# Recognition of transcription factor E by an antibody Fv

The target is transcription factor E from Methanococcus maripaludis: MLENPLIQQVLFEIMDEDVVGFDVLSVLINTNEVTDDEISRQLDVKLNNIRRILYKLYEARLVDYNREKDEETNWYTYTWKPSLEKVPALVAKKMKNVLKDLKEQLELEETNMFFFCSDCEIKFTFEDAMDSGFRCPQCGGMMYEYDNKKDISILKEQINYLEDEFNKNPLFSAY

The starting Fv: VH: EVQLVQSGAEVKKPGESLKISCKGSGYTFTDFFMHWVRQAPGQRLEWMGSIYAGDGDTAYNQKFKDRFVFSLDTSVSTAYLQISSLKAEDTAVYYCARIVDMYLDYWGQGTTVTVSS VL: DIQMTQSPSSVSASVGDRVTITCSASQGIKDDLNWYQQKPGKAPKLLIYHANNLQSGVPSRFSGSGSGTDFTLTISSLQPEDFATYYCQYDNPSSSTFGGGTKLEIK

Backbone model:
């Protein structure tokens, strides 16, 4: 699961790009159930910082926990486990939205003619360029017809990559 | 024992800034998270955010992301709340409170802030 | 974000009465629910932590129950010093939410 690039990207966003969060999830998946103390020792990260990370994952519904008080010491032990059954659905929904946006941009690029201001590095549709007399509204410089074949190729490659990654992994087969 | 002592009351005008301090004693300051909690007159308690005293990592309630800044000086075991561009609606009592195992066991006495023209 | 709905918003009661205050979370929070008492002009004081654990120094007439989404604070025999505002709270180091409060007034 964590090796899938689409899943990694979505989980990375959920954890605010915190690499320690991935390390925590990896420990949970490998052990299925583990104490916060053991995660702290294994990763060499302070216990309270591990607990902050684990609660972020809990609120994202990626982990679950149980808590027991030791009557002799009055200290609490937290046992954590992964709860990843809904991750494929979450990723599929997010990837479908990204694909929709890329396909809409591709349609825009395929159905319009563009003009470019090299000084400002801004691309305009034919209609917007015509409205400004083919002069950049920002700098007044001449605008020239822009060949967007490379932009279209890049969008097609991005769409194909996402569709291929989405279709080749059995975790997404129902979506 | 464990104490959280806050700086004294403030009377300010709109547009000014202030910085509230919260000094912890009787415990290892860098091992704990600190919450900031606001209470406008006659209103409910409102969580503003938290800071981890061990590394300064912060989390803010979305409502308080713009003009409110949490900071630390661990050499004197003190947390700070800075409020910039004060508005009349910032009139409130501001509390710091220590987090232990998902509850707030010790609270500062509160700092009353009055913003009026 | 987790929302906490506390009810009632106020209650009038007499000394010796049994009083029950409820708090509901918008999603399951297990036992991560705390209760605080606040008297006018004072900082809140912790009463109950982790749904049902009585804080040291709090009278045994206070009790908490519940798990998941629905929680209850009970005062078994109301005393004069118990007239205050009570707050429930979901808490963790990254996120916290207080209930709207319940003002307990003398009848």
């Amino acid at each position: 699961m964590l090796e899938n690039p689409l899943i990694q990207q979505v989980l990375f966003e959920i954890m605010d790009e915190d690499v320690v969060g991935f390390d925590v999830l990896s420990v949970l998946i490998n052990t299925n159930e583990v104490t916060d103390d053991e995660i702290s020792r294994q990763l060499d990260v302070k216990l309270n910082n591990i607990r902050r990370i684990l609660y972020k994952l809990y609120e994202a519904r990626l982990v679950d926990y149980n808590r027991e008080k030791d009557e002799e010491t009055n200290w609490y032990t937290y046992t954590w486990k992964p709860s990843l059954e809904k991750v494929p659905a979450l990723v599929a929904k997010k990837m479908k939205n990204v694909l929709k946006d890329l396909k809409e941009q591709l349609e825009l690029e395929e159905t319009n003619m563009f003009f470019f201001c090299s000084d400002c590095e801004i691309k305009f549709t034919f209609e917007d360029a015509m409205d400004s007399g083919f002069r950049c509204p920002q700098c007044g410089g001449m605008m020239y017809e822009y060949d967007n074949k490379k932009d279209i190729s890049i969008l097609k490659e991005q769409i194909n990559y996402l569709e291929d990654e989405f279709n080749k992994n059995p975790l997404f087969s129902a979506y | 024992e464990v104490q959280l002592v806050q700086s004294g009351a403030e009377v300010k005008k709109p547009g000014e800034s202030l910085k509230i301090s919260c000094k912890g004693s009787g415990y290892t300051f860098t091992d704990f998270f600190m919450h900031w909690v606001r209470q406008a007159p006659g209103q409910r308690l409102e969580w503003m955010g938290s800071i981890y005293a061990g590394d300064g990592d912060t989390a803010y309630n979305q409502k308080f992301k713009d003009r409110f800044v949490f900071s630390l000086d661990t050499s004197v075991s003190t947390a700070y709340l800075q409020i910039s561009s004060l508005k009349a609606e910032d009139t409130a009592v501001y509390y710091c409170a220590r987090i232990v195992d998902m509850y707030l066991d010790y609270w500062g006495q509160g700092t009353t802030v009055t913003v009026s023209s | 974000d987790i929302q906490m709905t506390q009810s009632p918003s106020s209650v009038s009661a007499s000394v010796g009465d049994r009083v029950t205050i409820t708090c509901s979370a918008s999603q399951g929070i297990k036992d991560d629910l705390n209760w605080y008492q606040q008297k006018p002009g004072k900082a809140p004081k912790l009463l109950i932590y982790h749904a049902n654990n009585l804080q040291s120094g709090v009278p045994s007439r206070f009790s908490g129950s519940g798990s998941g989404t629905d929680f209850t604070l009970t005062i078994s025999s109301l005393q004069p010093e118990d007239f205050a505002t009570y707050y429930c709270q979901y808490d963790n180091p990254s996120s916290s939410t207080f209930g709207g409060g319940t003002k307990l007034e003398i009848k």

Heavy- and light-chain residues carry the prefixes H: and L:, and unprefixed residues are the target's. Numbering runs sequentially along each chain. Every structure and binding effect described here is computed, not measured.

The site combines a helical face bearing N48, R52, Y55, Y58 and E59 with strands bearing D64, Y65, R67 and Y76. The heavy chain meets N48, R52 and Y55, while the light chain reaches from the helix across to the strands. Each mutant is built on and compared with the reference, the best design so far, initially the starting Fv.

## 1. L:K30Y and L:S95V

In the L:K30Y, L:S95V mutant, predicted recognition is poorer than in the reference. L:K30, in CDR-L1, forms a salt bridge with D64, packs against Y65 and hydrogen-bonds to its backbone, whereas L:S95, in CDR-L3, only grazes E59. The mutant has no reliable pose. Losing the lysine's charge is a plausible cause, though the mutations are not separated.

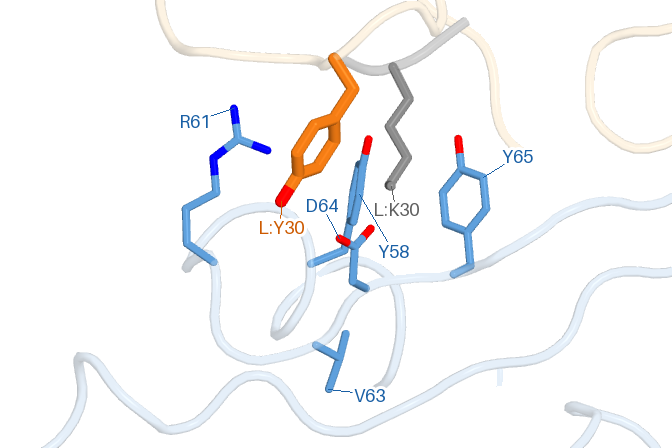
L:K30Y near Y58, D64 and Y65, with the old side chain gray, the new one orange and target residues blue. Each close-up shows one of several predicted models, with close polar atoms joined by dashes; the text goes by what most predictions agree on, which may be fewer bonds.

## 2. H:Y52A and L:I29A

H:Y52A with L:I29A rates as about neutral for predicted binding. In CDR-H2, alanine reduces the packing of H:Y52 against N48 to a slight touch. L:I29 hardly meets Y58 and Y65 to begin with. Small gains elsewhere, including a hydrogen bond from L:S94 to the R52 backbone, may compensate. The reference stands.

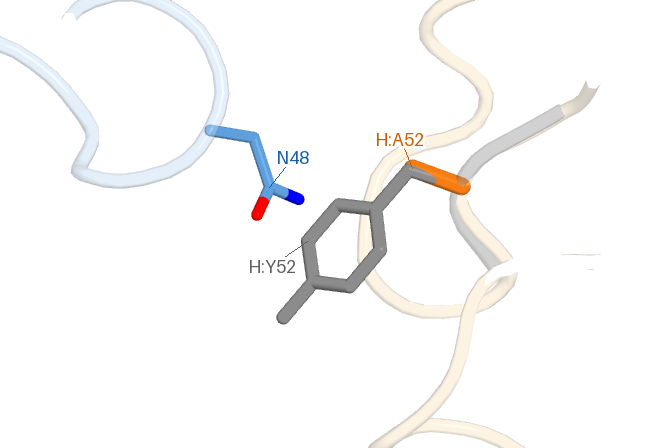
H:Y52A beside N48, with the reference superimposed on the mutant's pose.

## 3. H:F33Q and H:D55H

Set side by side, the H:F33Q, H:D55H mutant and the reference are predicted to bind about equally. The CDR-H1 glutamine gives up phenylalanine's packing against N48 and R52, and the salt bridge from H:D57 to R52 also goes. Position H:55 stays peripheral, brushing K46 instead of N49. The contacts do not explain why these losses are tolerated, and neither mutation is kept.

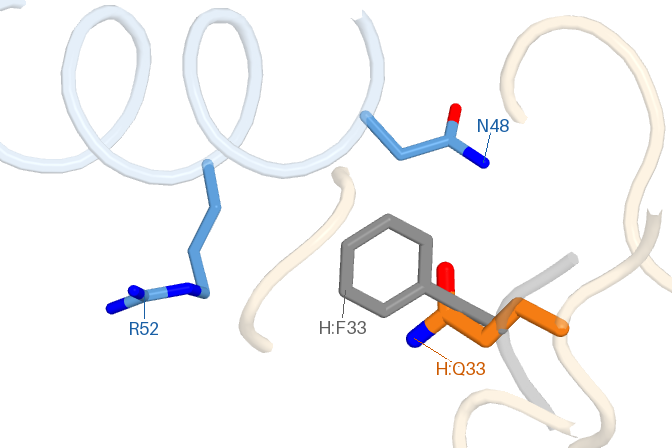
H:F33Q near N48 and R52.

## 4. H:T30Y, L:K30L and L:D32F

With H:T30Y, L:K30L and L:D32F, predicted affinity falls. H:T30 has no stable contact to lose, but L:D32 hydrogen-bonds to Y65 and pairs with R67. Leucine and phenylalanine cannot reproduce the ionic bonds of L:K30 and L:D32, which may be why no dependable pose emerges.

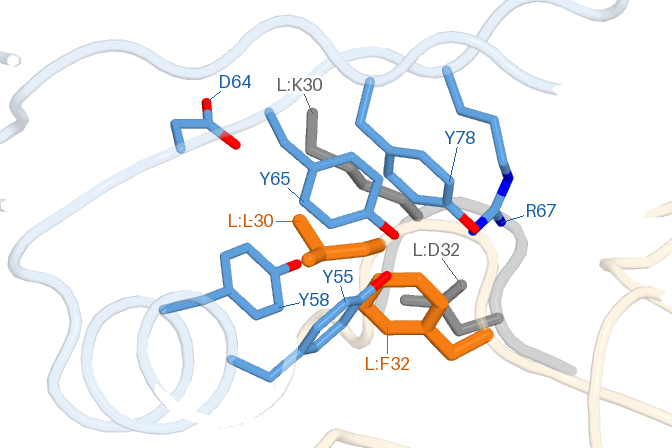
L:K30L and L:D32F near D64, Y65 and R67, with the mutant superimposed on the reference pose.

## 5. H:T58E, L:K30Y and L:D31Y

The computed verdict on H:T58E, L:K30Y and L:D31Y is greatly reduced binding. H:T58 only skims R52, while the tyrosines remove the charges that pair L:K30 with D64 and L:D31 with R67. The pose is unresolved. Since L:K30 changes too, this says little about an aromatic residue at L:31 by itself.

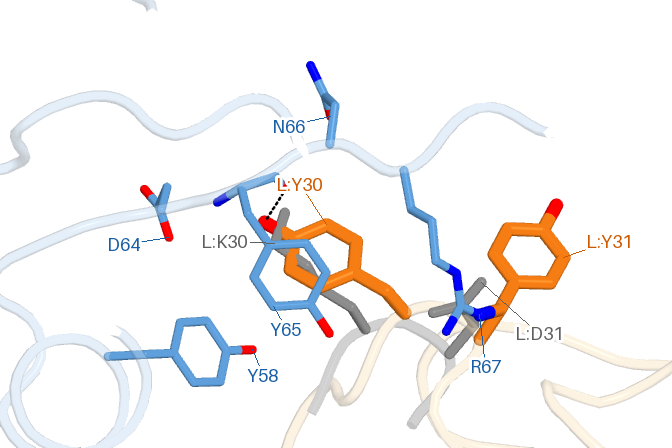
L:K30Y and L:D31Y near D64, Y65, N66 and R67.

## 6. H:F33T, H:D101E and L:P93G

All told, the H:F33T, H:D101E, L:P93G mutant is predicted to bind much more weakly. H:F33 and L:P93 both pack against R52, and the proline's backbone also hydrogen-bonds to it. H:D101, in CDR-H3, lies at the fringe by Y76 and Y78. No convincing pose is found, perhaps because glycine loosens CDR-L3 while R52 loses its packing partners.

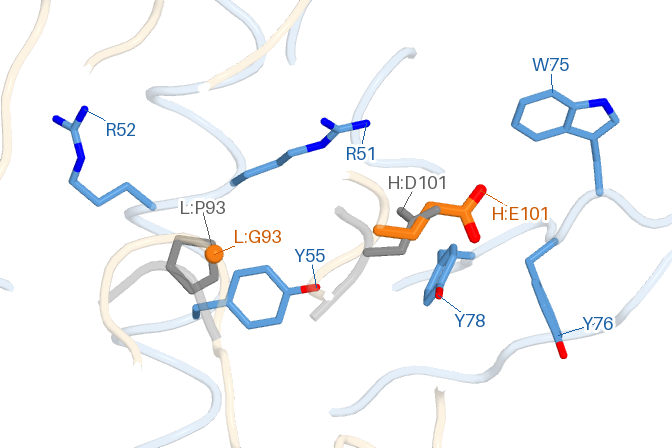
H:D101E and L:P93G near R51, R52, Y55, Y76 and Y78.

## 7. H:M102F and L:Y90K

In the H:M102F, L:Y90K mutant, modelled recognition roughly equals that of the reference. Phenylalanine keeps methionine's packing against Y55 and extends it to Y65. In CDR-L3, lysine replaces a hydrogen bond to E59 with a salt bridge. The cost of desolvating a charge may offset these apparent gains, and the reference is unchanged.

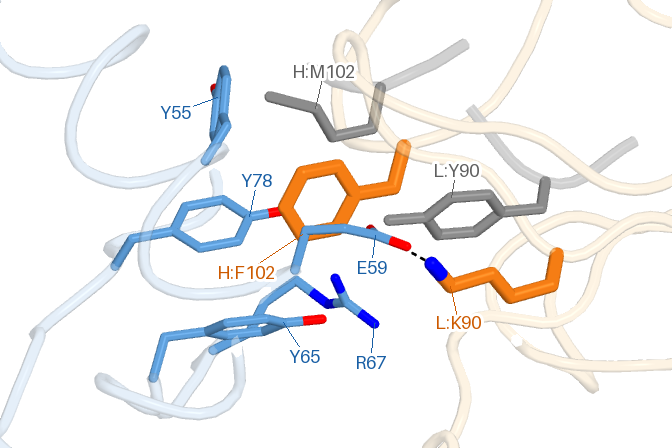
H:M102F and L:Y90K near Y55, E59 and Y65.

## 8. L:Q27Y and L:Y49F

L:Q27Y with L:Y49F counts as about neutral for predicted binding. The new CDR-L1 tyrosine packs against R61, which glutamine only brushes, and framework position L:49 remains marginal beside Y76. Elsewhere, H:D101 engages Y76 and Y78, L:S95 replaces L:Y90 in hydrogen-bonding to E59, and L:K30 stops packing against Y65. The exchanges seem to cancel, and neither mutation is retained.

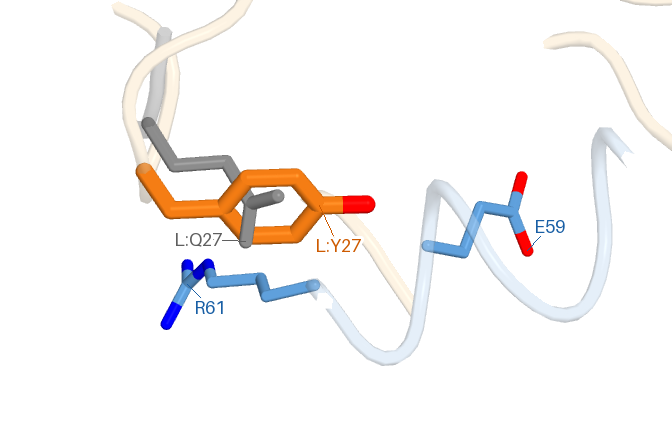
L:Q27Y near E59 and R61.

## 9. L:K30Y, L:D32W and L:S95Y

Against the reference, the L:K30Y, L:D32W, L:S95Y mutant is predicted to bind far more weakly. Bulky rings replace the charged partners of D64 and R67, along with the small serine beside E59. The mutant cannot be placed reliably. Crowding and lost polar bonds are both possible causes.

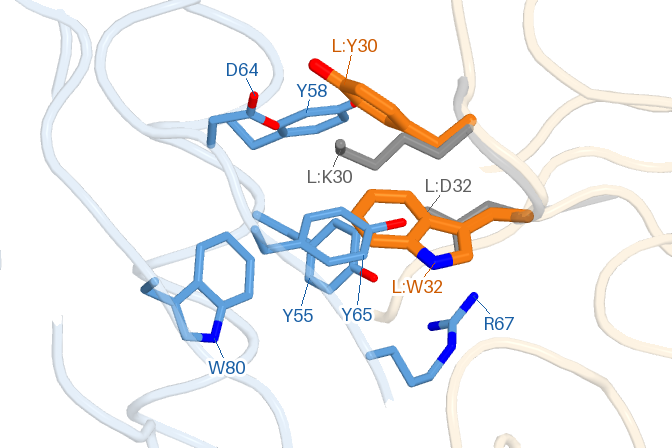
L:K30Y and L:D32W near D64, Y65 and R67, with the mutant superimposed on the reference pose.

## 10. L:K30G, L:D32G and L:S95G

With L:K30G, L:D32G and L:S95G, computed affinity drops steeply. Glycine removes the side-chain bonds to D64, Y65 and R67, and the pose is again uncertain. Because small and large replacements both fare badly, crowding alone is an unlikely explanation. The original side chains probably contribute directly, although glycine also makes loops more flexible.

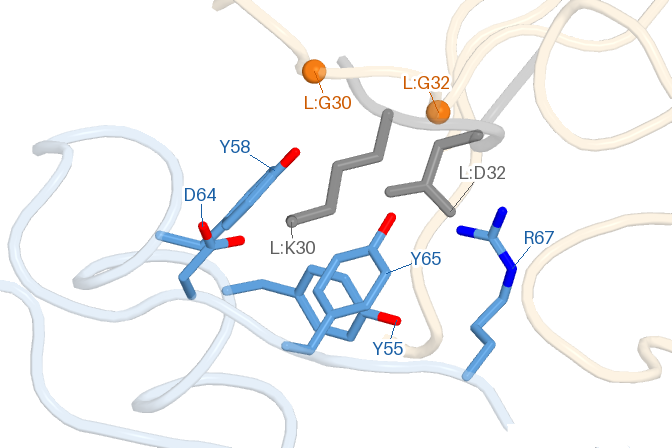
L:K30G and L:D32G near D64, Y65 and R67.

## 11. H:D101F and L:P93D

The predicted verdict on H:D101F with L:P93D is sharply reduced binding. An aspartate near R52 might seem complementary, but it costs the proline ring that packs there and restrains the loop. No trustworthy pose results. As in mutant 6, H:101 and L:93 change together, so the proline's importance remains an inference.

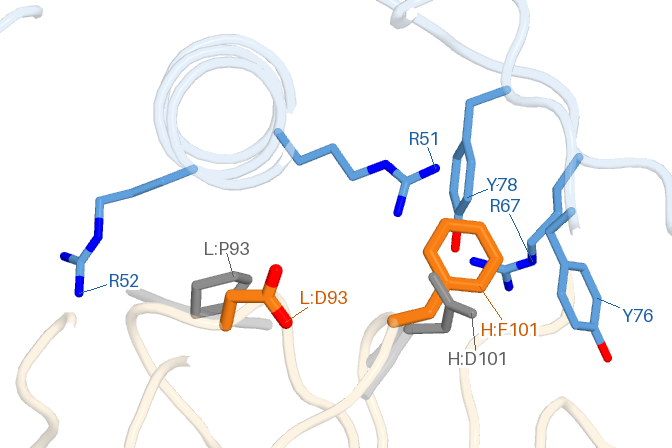
H:D101F and L:P93D near R51, R52, Y76 and Y78, with the mutant superimposed on the reference pose.

## 12. H:D31L, H:T58I and L:D32R

Overall, the H:D31L, H:T58I, L:D32R mutant is expected to bind much more weakly. The heavy-chain positions make only glancing contact with N48 and R52, respectively. L:D32R, however, reverses a charge that pairs with R67. Repulsion between the arginines could account for the lack of a settled pose.

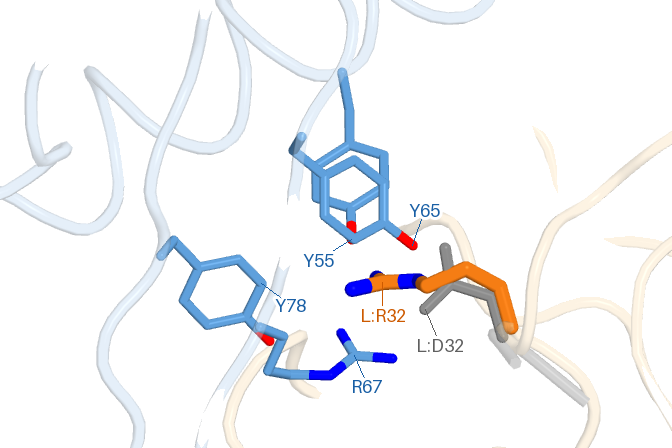
L:D32R near Y55, Y65 and R67, with the mutant superimposed on the reference pose.

## 13. H:I99E, L:D31W and L:S95R

In the H:I99E, L:D31W, L:S95R mutant, predicted recognition improves over the reference. Tryptophan trades a salt bridge to R67 for packing across Y65, N66 and R67, a stretch of strand that can suit a broad, flat ring. L:R95 packs against and pairs with E59, which serine hardly reaches. H:E99, in CDR-H3, merely brushes Y55.

The pose shifts. H:D31 now pairs with K46 and H:D55 with R52, while L:D32 loses its salt bridge to R67, and H:F33 and H:Y52 stop packing against N48. No single mutation can be credited, and all three pass into the new reference.

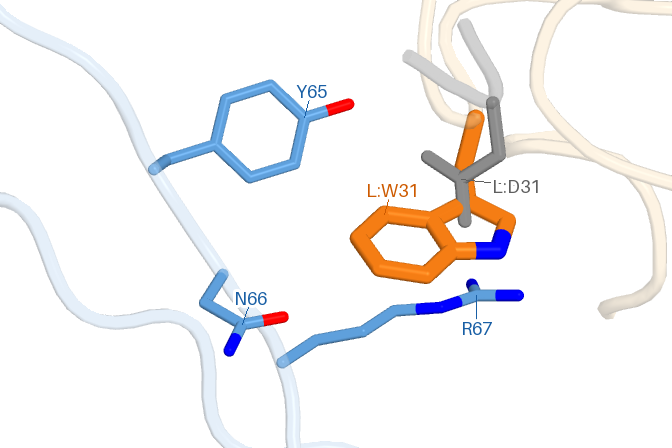
L:D31W against Y65, N66 and R67.

## 14. L:N52D and L:S94L

L:N52D with L:S94L rates as a gain for predicted binding. In CDR-L2, aspartate keeps asparagine's hydrogen bond to Y76 and turns the one to R67 into a salt bridge, plausibly supplying the counter-charge that CDR-L1 has given up. In CDR-L3, leucine packs against Y55 and K56, where serine only grazes E59.

H:F33 and H:Y52 return to N48, and H:Y52 trades R52 for N49. Hydrogen bonds from H:D101 to Y55 and from L:D32 to Y58 are lost. The pair is carried forward as the new reference.

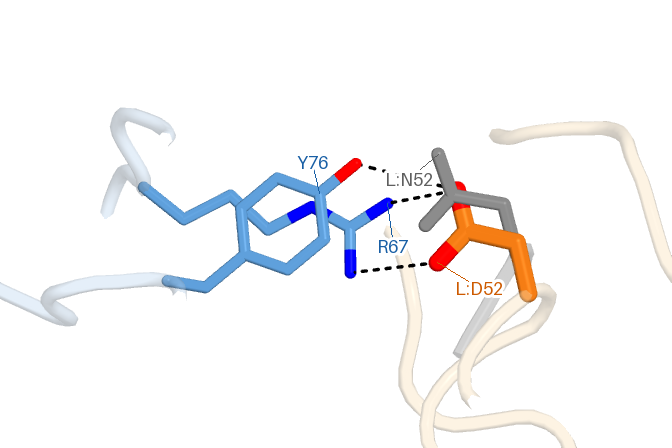
L:N52D beside R67 and Y76.

## 15. H:F33S and L:K30R

Compared with the reference, the H:F33S, L:K30R mutant is predicted to bind far more weakly. Arginine preserves the lysine's contacts with Y58, D64 and Y65 and adds a hydrogen bond to N66. Serine abandons the packing against N48 and R52, and the heavy chain loses its salt bridge to K46 and that from H:D55 to R52. Suspicion falls on H:F33S, but mutant 3 tolerates glutamine there, so any need for the ring probably depends on the pose.

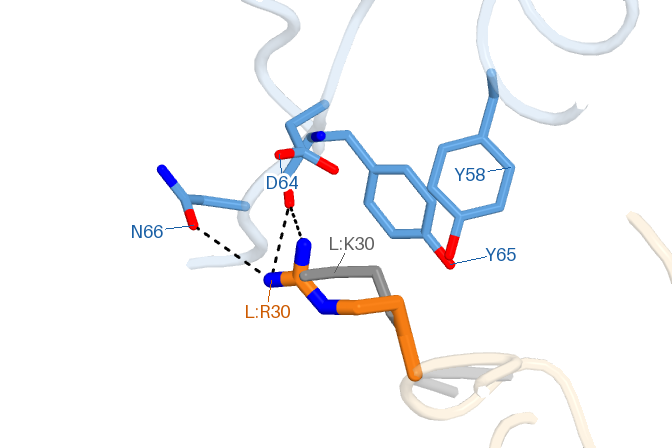
L:K30R near Y58, D64, Y65 and N66.

## 16. H:T30D, H:Y52R and H:D57L

With H:T30D, H:Y52R and H:D57L, modelled affinity falls. H:D30 finds no stable partner, H:R52 exchanges packing against N48 and N49 for a hydrogen bond to N49, and H:L57 packs against R52 without the former salt bridge. H:D31 also loses K46 and N48, although CDR-L3 gains contact with R52. Since mutant 2 tolerates alanine at H:52, making CDR-H2 more positive opposite a basic surface is a likelier cause than losing the ring.

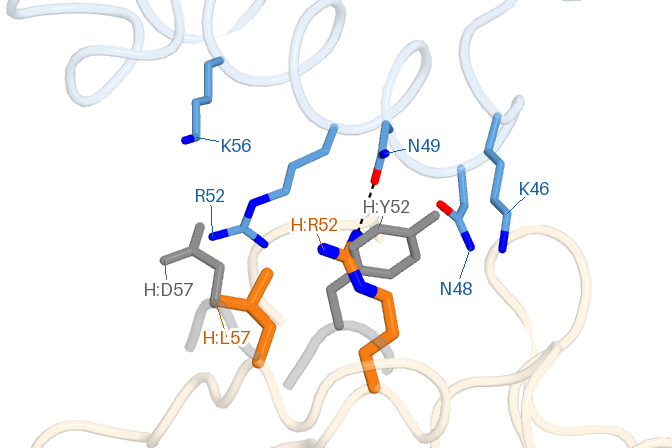
H:Y52R and H:D57L near K46, N48, N49 and R52.

## 17. L:W31D and L:L94A

The computed verdict on L:W31D with L:L94A is greatly reduced binding. Aspartate restores the original salt bridge to R67 but forfeits tryptophan's packing along the strand and its backbone hydrogen bond to Y65. Alanine leaves Y55 and K56 for R52. The pose shifts, and H:D31 loses K46 and N48 while new contacts form at E59 and Y78. The result suggests that the large side chains matter, without apportioning the effect between them.

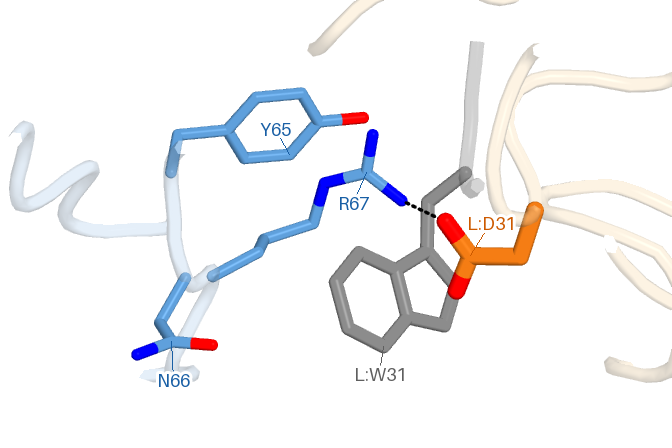
L:W31D near Y65, N66 and R67.

## The resulting design

The best design is mutant 14, carrying H:I99E, L:D31W, L:N52D, L:S94L and L:S95R: VH: EVQLVQSGAEVKKPGESLKISCKGSGYTFTDFFMHWVRQAPGQRLEWMGSIYAGDGDTAYNQKFKDRFVFSLDTSVSTAYLQISSLKAEDTAVYYCAREVDMYLDYWGQGTTVTVSS VL: DIQMTQSPSSVSASVGDRVTITCSASQGIKWDLNWYQQKPGKAPKLLIYHADNLQSGVPSRFSGSGSGTDFTLTISSLQPEDFATYYCQYDNPLRSTFGGGTKLEIK

It is predicted to bind far better than the starting Fv, with moderate confidence in the modelled interface.

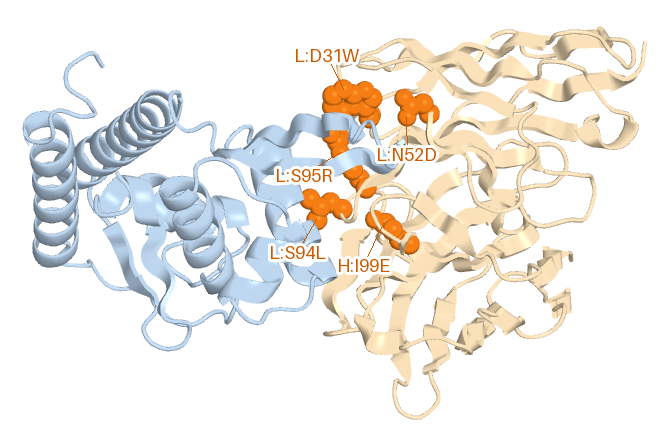
The whole final complex, with the target pale blue, the binder pale orange and side chains that differ from the start as orange spheres.

## What the target asks of a binder

Along the strands, the predictions favor a positive side chain at L:30 for D64, tryptophan at L:31 across Y65 to R67, and aspartate at L:52 for R67 and Y76. Aspartate at L:32 hydrogen-bonds to Y55 and Y65.

On the helix, they favor nonpolar packing around R52, Y55 and K56 from L:P93, L:L94 and H:M102, with L:N92 and L:R95 meeting E59. The heavy chain offers acids to the basic residues: H:D31 to K46, H:D55 and H:D57 to R52, and H:D101 to R51, despite the nearby like charge of D36. H:F33 and H:Y52 cover N48, although the starting pose tolerates losing either ring.

The predictions disfavor removing the charge at L:30, replacing L:D32 or L:P93, shrinking L:W31 and L:L94, and making CDR-H2 more positive. Each of these lessons rests on combined mutations, so the overall pattern is better supported than the role of any one residue.